# Recognition of an HTH-type transcriptional regulator by a minibinder

The site on this bacterial HTH-type transcriptional regulator is a largely helical surface where leucines, methionine and aromatic rings lie alongside several arginines. A partner must cover the nonpolar side chains while leaving the charged ones either paired or in water. The binder here is a helical miniprotein of 74 residues. All structures and binding effects described are computed, and none has been measured.

Target sequence: MKPPSEKSAGRRKSRPSFEPLQPHEIELADFFVRMAGILGVPRSVAEIYALLYVSSGPLDFDHIQGRLGISKGSVSQGLKFLRDHEMVLSVKEKGARRERWQPTPSLAASLVALLRSQVLPALEQAQPGLQRVLADAQQRGAQPEVIERLSRLNRWNSRALELAPLLLPPPGA

Starting binder, whose placement on the target is uncertain: SEDDEEEEFKLLFMFKFLANPEALERFSGSPEGTKKALEAHLAFAETALAKGSARPEALELMIEILKEELAEYD

The predicted pose of the binder on its target:
């Protein structure tokens, strides 16, 4: 009589958190996944962040990988991205053998850093081209509806650039 | 304070969508959904200003922008 169940049972000792996520936690996780798609960052970055956000304590690399089922390279790259944007902190407790990860205490600071690095430059870089497209359309006598749409797009970009210094303070200010 | 940090997060969230209207439409799913989202942002911003925000100038400008955009839906 062989005991095959012992090998199977021993494999499943650890499981991720079983506490249900609160509605605002679910909404935030979905927001980060959607935002990553918009910003062109990998889905894995958003998934790693969401996992860390909803966990009761810091997680090590193997736990993150095991929970998400993604490659070690994706976990490594995602953690580097998150750390470079100040969205996560590494922690090393006395006696711990492995580095562990947790979200930074301030979601607002993390979002400021992400918007400043990804969104603000895109707005600044787009502005002269949007102005040229409108000016060219006006000069060639484009239809009034087209002129209005291009004017509106210019206004959106300009208003966002006006708002940016009020919400995204310079680094180290 | 937790209320100040929540306000800050919502303001930055609204900035992201104001800065990228295509993202707002994808998030809301339709022009009607976009209008409703803008209305909700306006209501939040007006309430936050009335309660005494740490960022009244940003809220005032955001309210102005939201009203301009909502006028295009009438």
């Amino acid at each position: 009589m062989k005991p095959p169940s012992e090998k199977s049972a021993g494999r499943r000792k650890s499981r991720p958190s079983f506490e249900p996520l609160q509605p605002h936690e679910i909404e935030l996780a979905d927001f980060f996944v959607r935002m990553a798609g918009i910003l062109g960052v990998p889905r894995s970055v958003a998934e790693i962040y969401a996992l860390l956000y909803v966990s009761s304590g810091p997680l090590d690399f193997d736990h993150i990988q095991g929970r998400l089922g993604i490659s070690k390279g994706s976990v490594s790259q995602g953690l580097k991205f998150l750390r470079d944007h100040e969205m996560v902190l590494s922690v090393k407790e006395k006696g711990a053998r492995r580095e562990r990860w947790q979200p930074t205490p301030s979601l607002a600071a993390s979002l400021v850093a992400l918007l400043r690095s990804q969104v603000l430059p895109a707005l600044e870089q787009a502005q002269p081209g949007l102005q040229r497209v409108l000016a060219d359309a006006q000069q060639r006598g484009a239809q009034p509806e087209v002129i209005e749409r291009l004017s509106r797009l210019n206004r959106w970009n300009s208003r966002a650039l006006e708002l940016a210094p009020l919400l995204l303070p310079p680094p180290g200010a | 304070s937790e209320d100040d940090e929540e306000e800050e997060f919502k303001l930055l969230f609204m900035f992201k969508f104001l800065a990228n209207p295509e993202a707002l439409e994808r998030f809301s799913g339709s022009p009607e959904g976009t209008k409703k989202a803008l209305e909700a942002h306006l209501a939040f911003a007006e309430t936050a200003l009335a309660k005494g925000s740490a960022r009244p100038e940003a809220l005032e400008l955001m309210i102005e922008i939201l009203k301009e955009e909502l006028a295009e839906y009438d």

1. In predicted binding, L12V is a step backward from the starting design. The edit shortens a side chain in binder helix 1, but neither design can be placed reliably, so contacts offer no explanation.

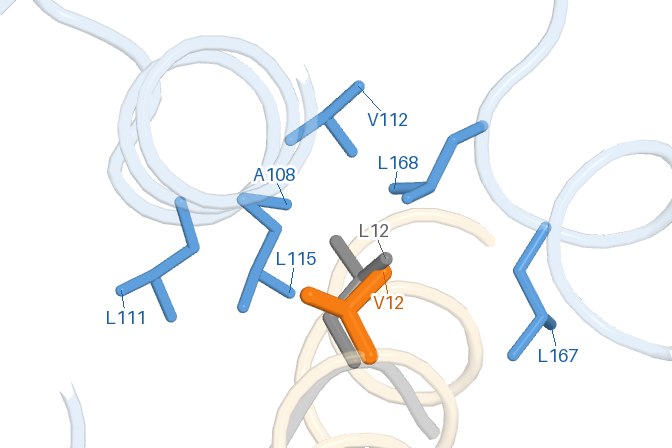
L12V near target Leu111, Val112 and Leu115, with the old side chain gray, the new one orange and target residues blue. In every panel, a dashed line is a polar contact in that particular model; the text goes by what most predictions agree on, which may be fewer bonds.

2. Following F15L and N20Q, the modelled complex is less stable. Helix 1 loses an aromatic ring and the next loop gains a longer amide. The binding geometry remains unresolved, and either edit could be responsible.

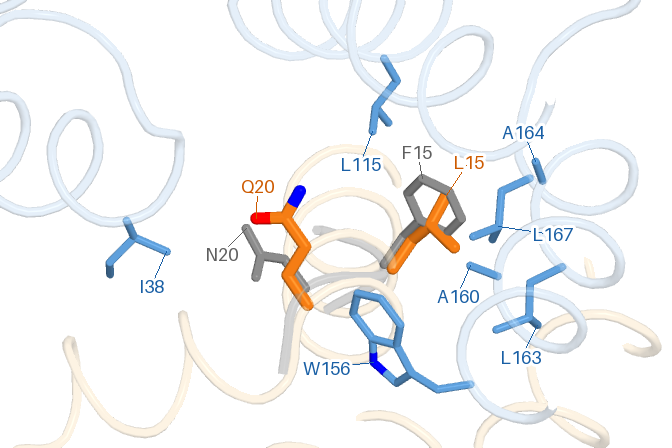
F15L and N20Q with target Ile38, Leu115, Trp156 and Leu163.

3. Against the target, the E5D candidate is predicted to perform better than the start, and it becomes the best design so far. The binder now takes a well-defined position. Asp5, in helix 1, makes no persistent target contact, so the cause of the gain is unclear.

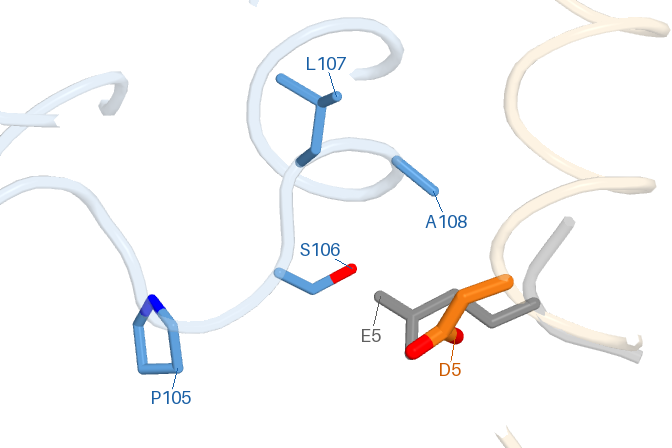
E5D beside target Ser106, Leu107 and Ala108.

4. Carrying F13M, the binder is expected to attach less firmly. Phe13 in helix 1 rests against target Met35, and with methionine the binder's placement becomes uncertain. In this sequence, the rigid ring may help settle the interface.

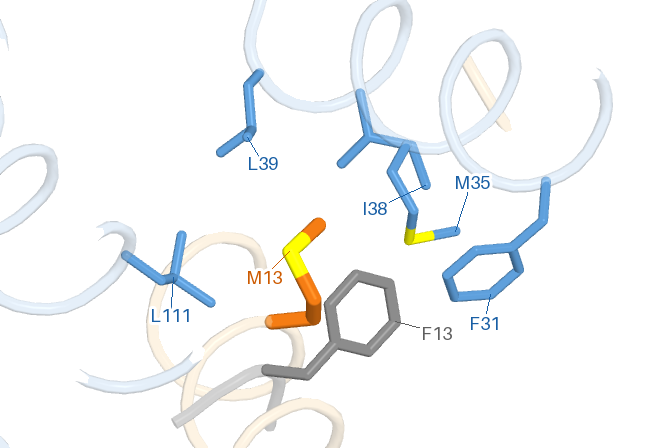
F13M with target Phe31, Met35 and Leu111.

5. The L12A candidate's computed grip is looser than before. Binder Leu12 nestles among target Ala108, Leu111, Val112, Leu115 and Leu167, whereas alanine yields no dependable arrangement. Since valine also fares worse, this hydrophobic patch probably needs leucine's reach.

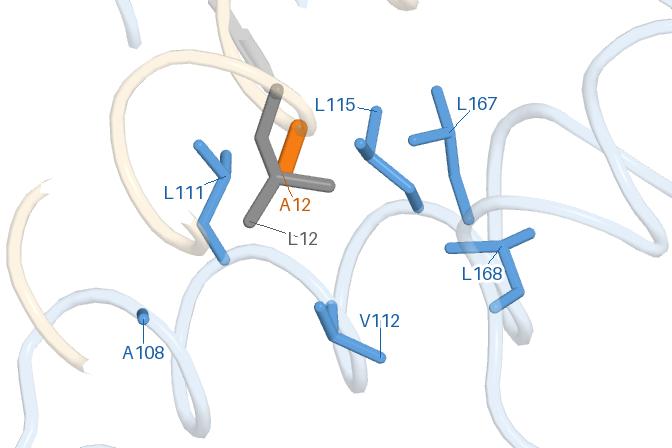
L12A among target Ala108, Leu111, Val112 and Leu115.

6. For predicted binding, L18S is a large step backward from the best design so far. Leu18 in helix 1 lies against target Trp156, and with serine the binding mode is no longer clear. A small hydroxyl side chain presumably covers the indole ring poorly.

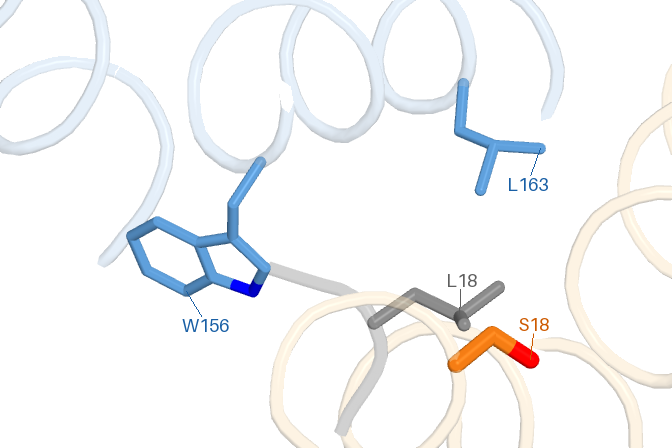
L18S beside target Trp156 and Leu163.

7. Following L18I and E64R, the modelled complex is about equally stable, and the pair is set aside. Binder Ile18 keeps target Trp156 and also reaches Arg159, Ala160 and Leu163. In binder helix 4, position 64 gives up its salt bridge to target Arg159, which Glu69 takes over. Binder Arg55 loses contact with target Leu167, and the gains and losses may cancel.

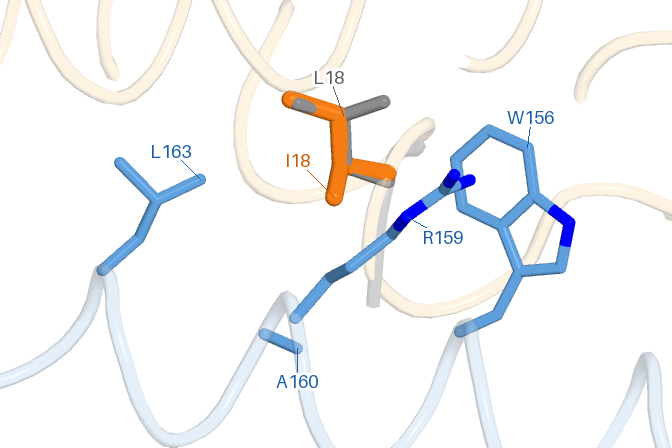
L18I with target Trp156, Arg159, Ala160 and Leu163.

8. The candidate combining K16A, L18I, H41M and E64R is predicted to perform far better than the best design so far, and all four edits are kept. In helix 1, Lys16 lies against target Leu39, Leu115 and Val119, while Ala16 only grazes Ile38, Leu39 and Leu115. Binder Ile18 again broadens its contacts, and position 41 in helix 3 has no lasting target contact before or after. Binder Arg64 and Glu69 form salt bridges with target Glu162 and Arg159, respectively, and binder Ala23 meets target Ile38. Comparison with candidate 7 points to K16A, H41M or both, at least in this combination. Removing a charge from a nonpolar patch is a plausible reason.

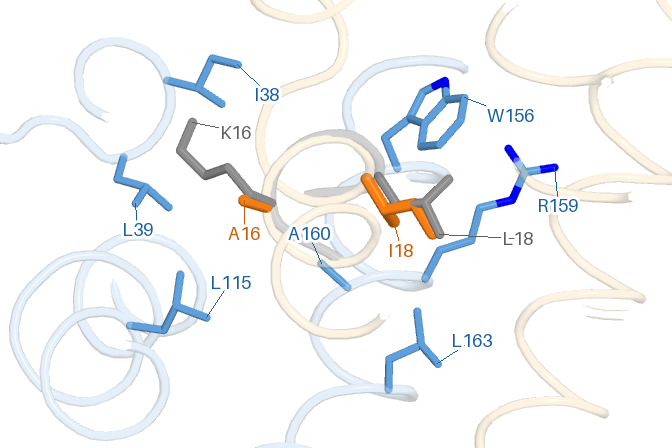
L18I and K16A with target Leu39, Leu115, Trp156 and Leu163.

9. Carrying D5T, A58F, I65E and E69A, the binder is expected to attach far less firmly, and it has no reliable placement. Beforehand, its Asp5 skims target Ser106 and Ala108. In helix 4, Ala58 fits against target Leu166 and Leu167, Ile65 against Arg159 and Leu163, and Glu69 pairs with Arg152 and Arg159. Crowding, a buried charge and lost salt bridges could each contribute.

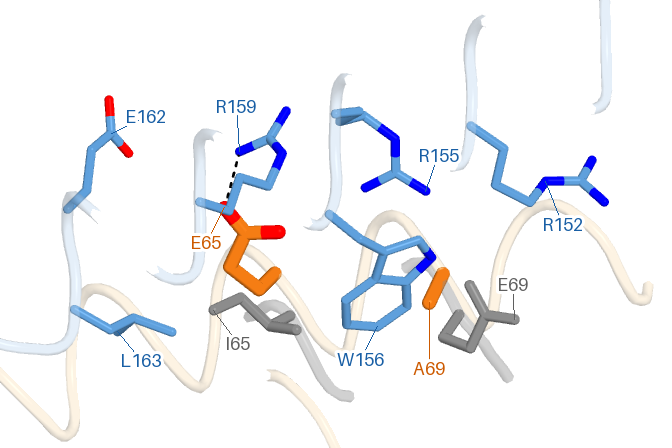
I65E and E69A with target Arg152, Trp156, Arg159 and Leu163.

10. With F13M tried on the current sequence, the predicted grip is tighter than before, and the edit is kept. Binder Met13 retains target Met35 and exchanges Phe31 for Leu111, while binder Asp5 gains a hydrogen bond to target Ser106. The contrast with candidate 4 suggests that a flexible chain helps here once other edits have settled the interface.

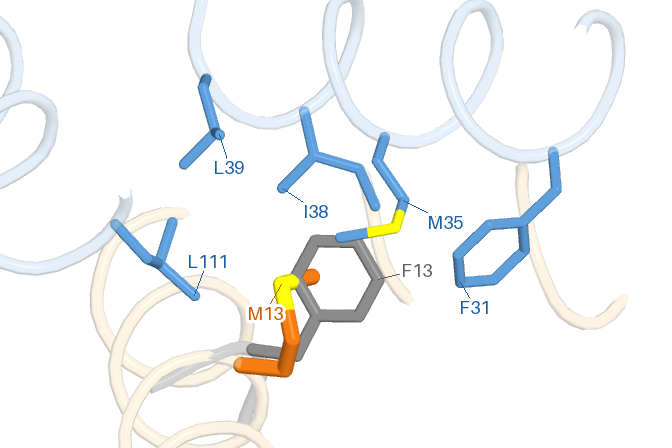
F13M near target Phe31, Met35 and Leu111.

11. In computed binding, F15M is a step backward. Phe15 in helix 1 contacts target Leu115, Ala160, Leu163, Ala164, Leu167 and Leu168, and methionine loses Leu115 and Ala160. The broad ring appears better able to span these separate target helices.

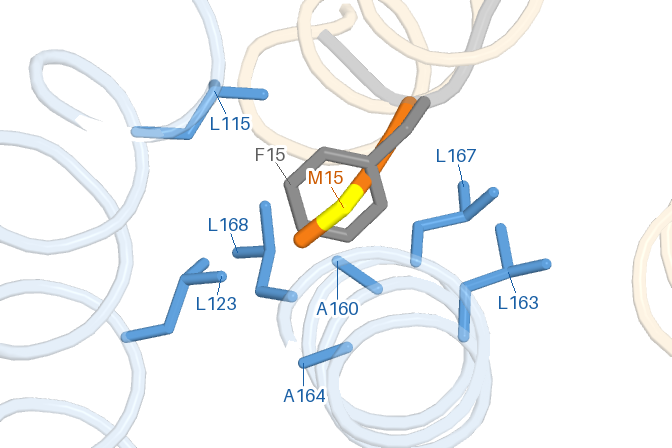
F15M among target Leu115, Ala160, Leu163 and Leu167.

12. Following A16L and M62Q, the complex is predicted to be less stable. Binder Leu16 engages target Met35, Ile38, Leu39 and Leu115, but its neighbors rearrange. Despite some new contacts, binder Phe9 leaves target Met35, Phe17 leaves Ile38, and Asn20 loses a hydrogen bond to the Ile38 backbone. In helix 4, Gln62 still meets target Leu163, now with a polar side chain. Either crowding or this polarity could explain the loss.

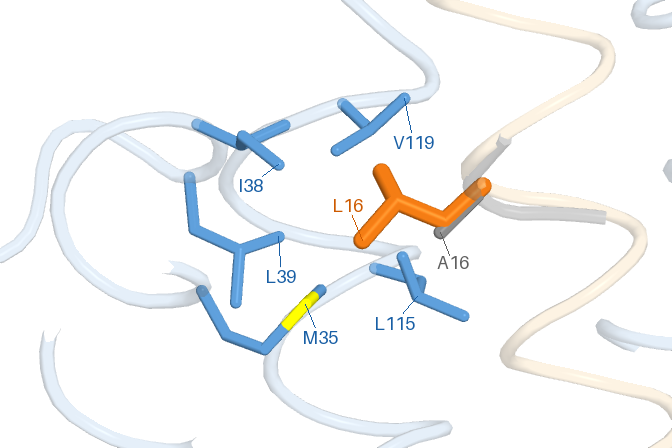
A16L with target Met35, Ile38, Leu39 and Leu115.

13. Against the target, the candidate with F27Q and R55L is predicted to perform on par with the best design so far, and it is not kept. In helix 2, glutamine only brushes target Arg34 and Ile38, against which Phe27 rests. Binder loop residue 55 stays marginal to target Leu166 and Leu167. The ring's packing seems dispensable.

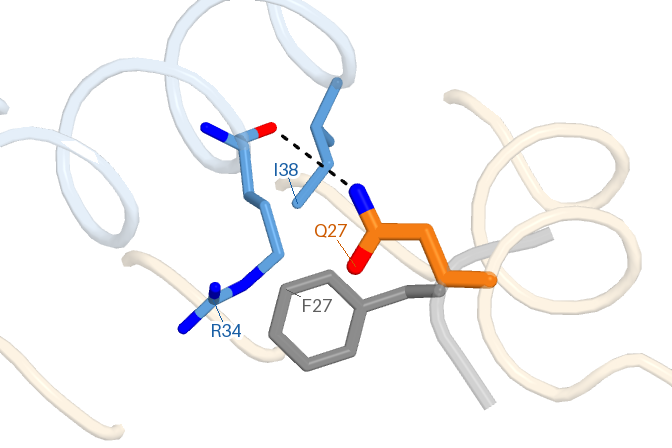
F27Q beside target Arg34 and Ile38.

14. Carrying D3E and F27E, the binder is expected to attach more firmly, and both edits are kept. Position 3 in helix 1 has no persistent target contact in either form. Binder Glu27 gives up target Ile38 and just reaches Arg34. Attraction between opposite charges may help, although no salt bridge appears and neither edit is tested alone.

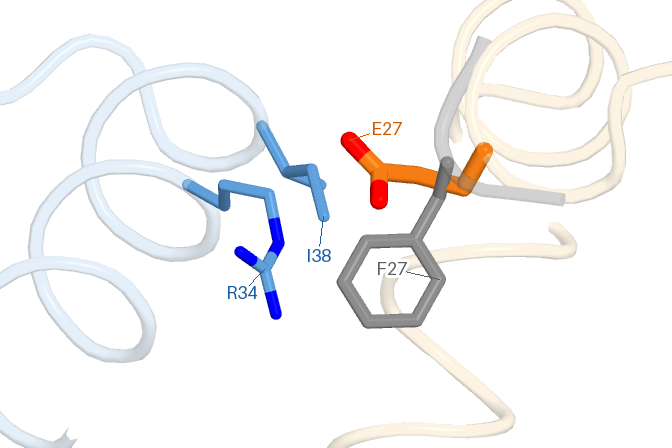
F27E beside target Arg34 and Ile38.

15. The D5V candidate's modelled grip is looser than before. Binder Asp5 by now hydrogen-bonds to target Ser106 and the backbone of Leu107 and Ala108. Valine's side chain cannot form these bonds, which probably explains the decline. The salt bridge from binder Glu72 to target Arg155 also disappears.

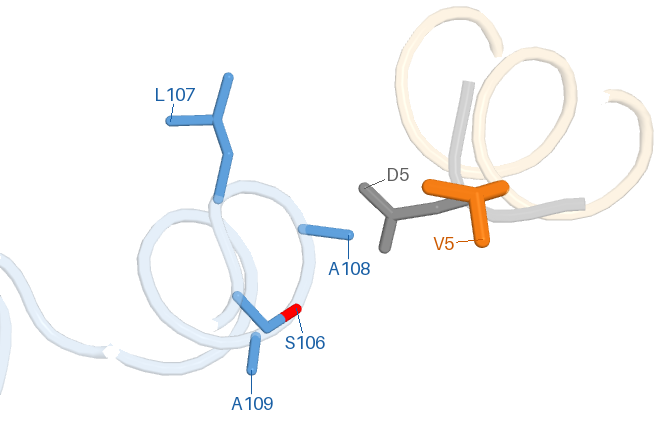
D5V with target Ser106, Leu107 and Ala108.

16. In terms of predicted binding, D5W is a step backward. Tryptophan trades the same hydrogen bonds for contact with target Leu28. Binder Glu8 and Leu12 also lose target Ala108, and Met13 loses Leu111, suggesting that the bulky ring displaces this end of helix 1.

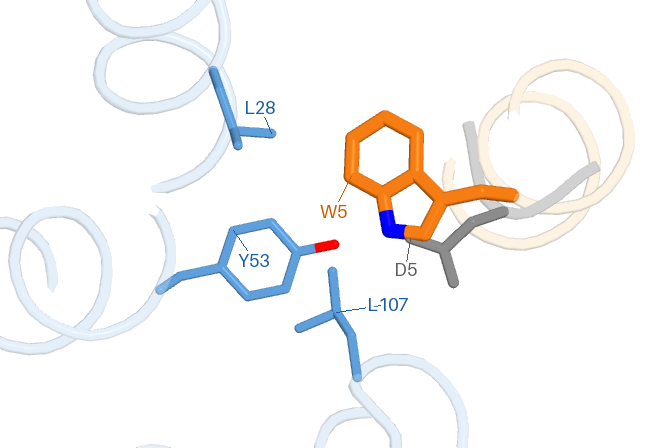
D5W, with the old binder laid onto the new pose, near target Leu28, Tyr53 and Leu107.

17. Following D5E, the computed complex is about equally stable, so Asp5 stays. Glutamate preserves hydrogen bonds to target Ser106 and the Ala108 backbone. Either carboxylate apparently serves in this developed interface, although aspartate does better in the starting sequence.

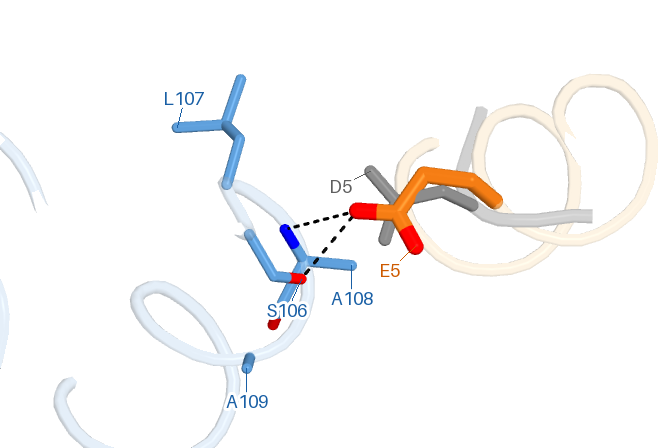
D5E with target Ser106, Leu107 and Ala108.

The best design overall is candidate 14, which carries D3E, E5D, F13M, K16A, L18I, F27E, H41M and E64R. It is predicted to bind far better than the start, through a confidently modelled interface.

Final sequence: SEEDDEEEFKLLMMFAFIANPEALERESGSPEGTKKALEAMLAFAETALAKGSARPEALELMIRILKEELAEYD

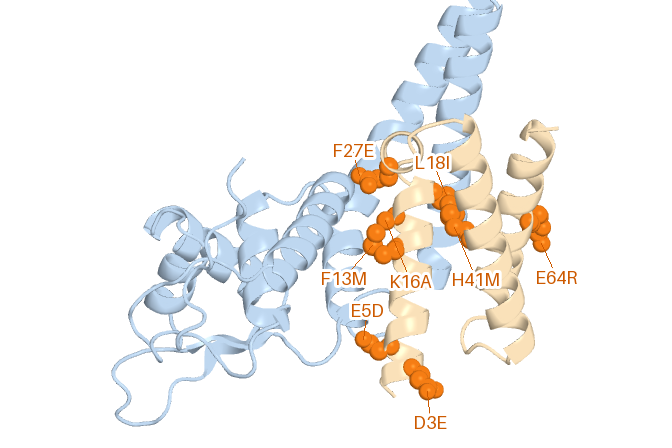
The final complex, with the target pale blue, the binder pale orange and side chains that differ from the start as orange spheres.

The predictions favor a hydrophobic face on binder helix 1. Phe9 and Met13 cover target Met35 and Leu111, Leu12 fills the patch around Val112, Phe15 spans from Leu115 to Leu163, and Ile18 lies against Trp156. Methionine at binder position 13 helps only in the later sequence, and alanine appears to suit position 16, though that evidence comes from combined edits. Helix 4 adds Ala58, Leu61, Met62 and Ile65 along target Leu163, Leu166 and Leu167.

Around this core, the favored design uses carboxylates: binder position 5 accepts hydrogen bonds at and beside target Ser106, while binder Glu25, Glu68, Glu69 and Glu72 pair with target Arg152, Arg159 and Arg155. The predictions disfavor shortening binder Leu12, removing the Phe15 ring, and placing serine at position 18 or a nonpolar side chain at position 5. More tentatively, they argue against added bulk at positions 16 and 58 and polar groups on the nonpolar face of helix 4.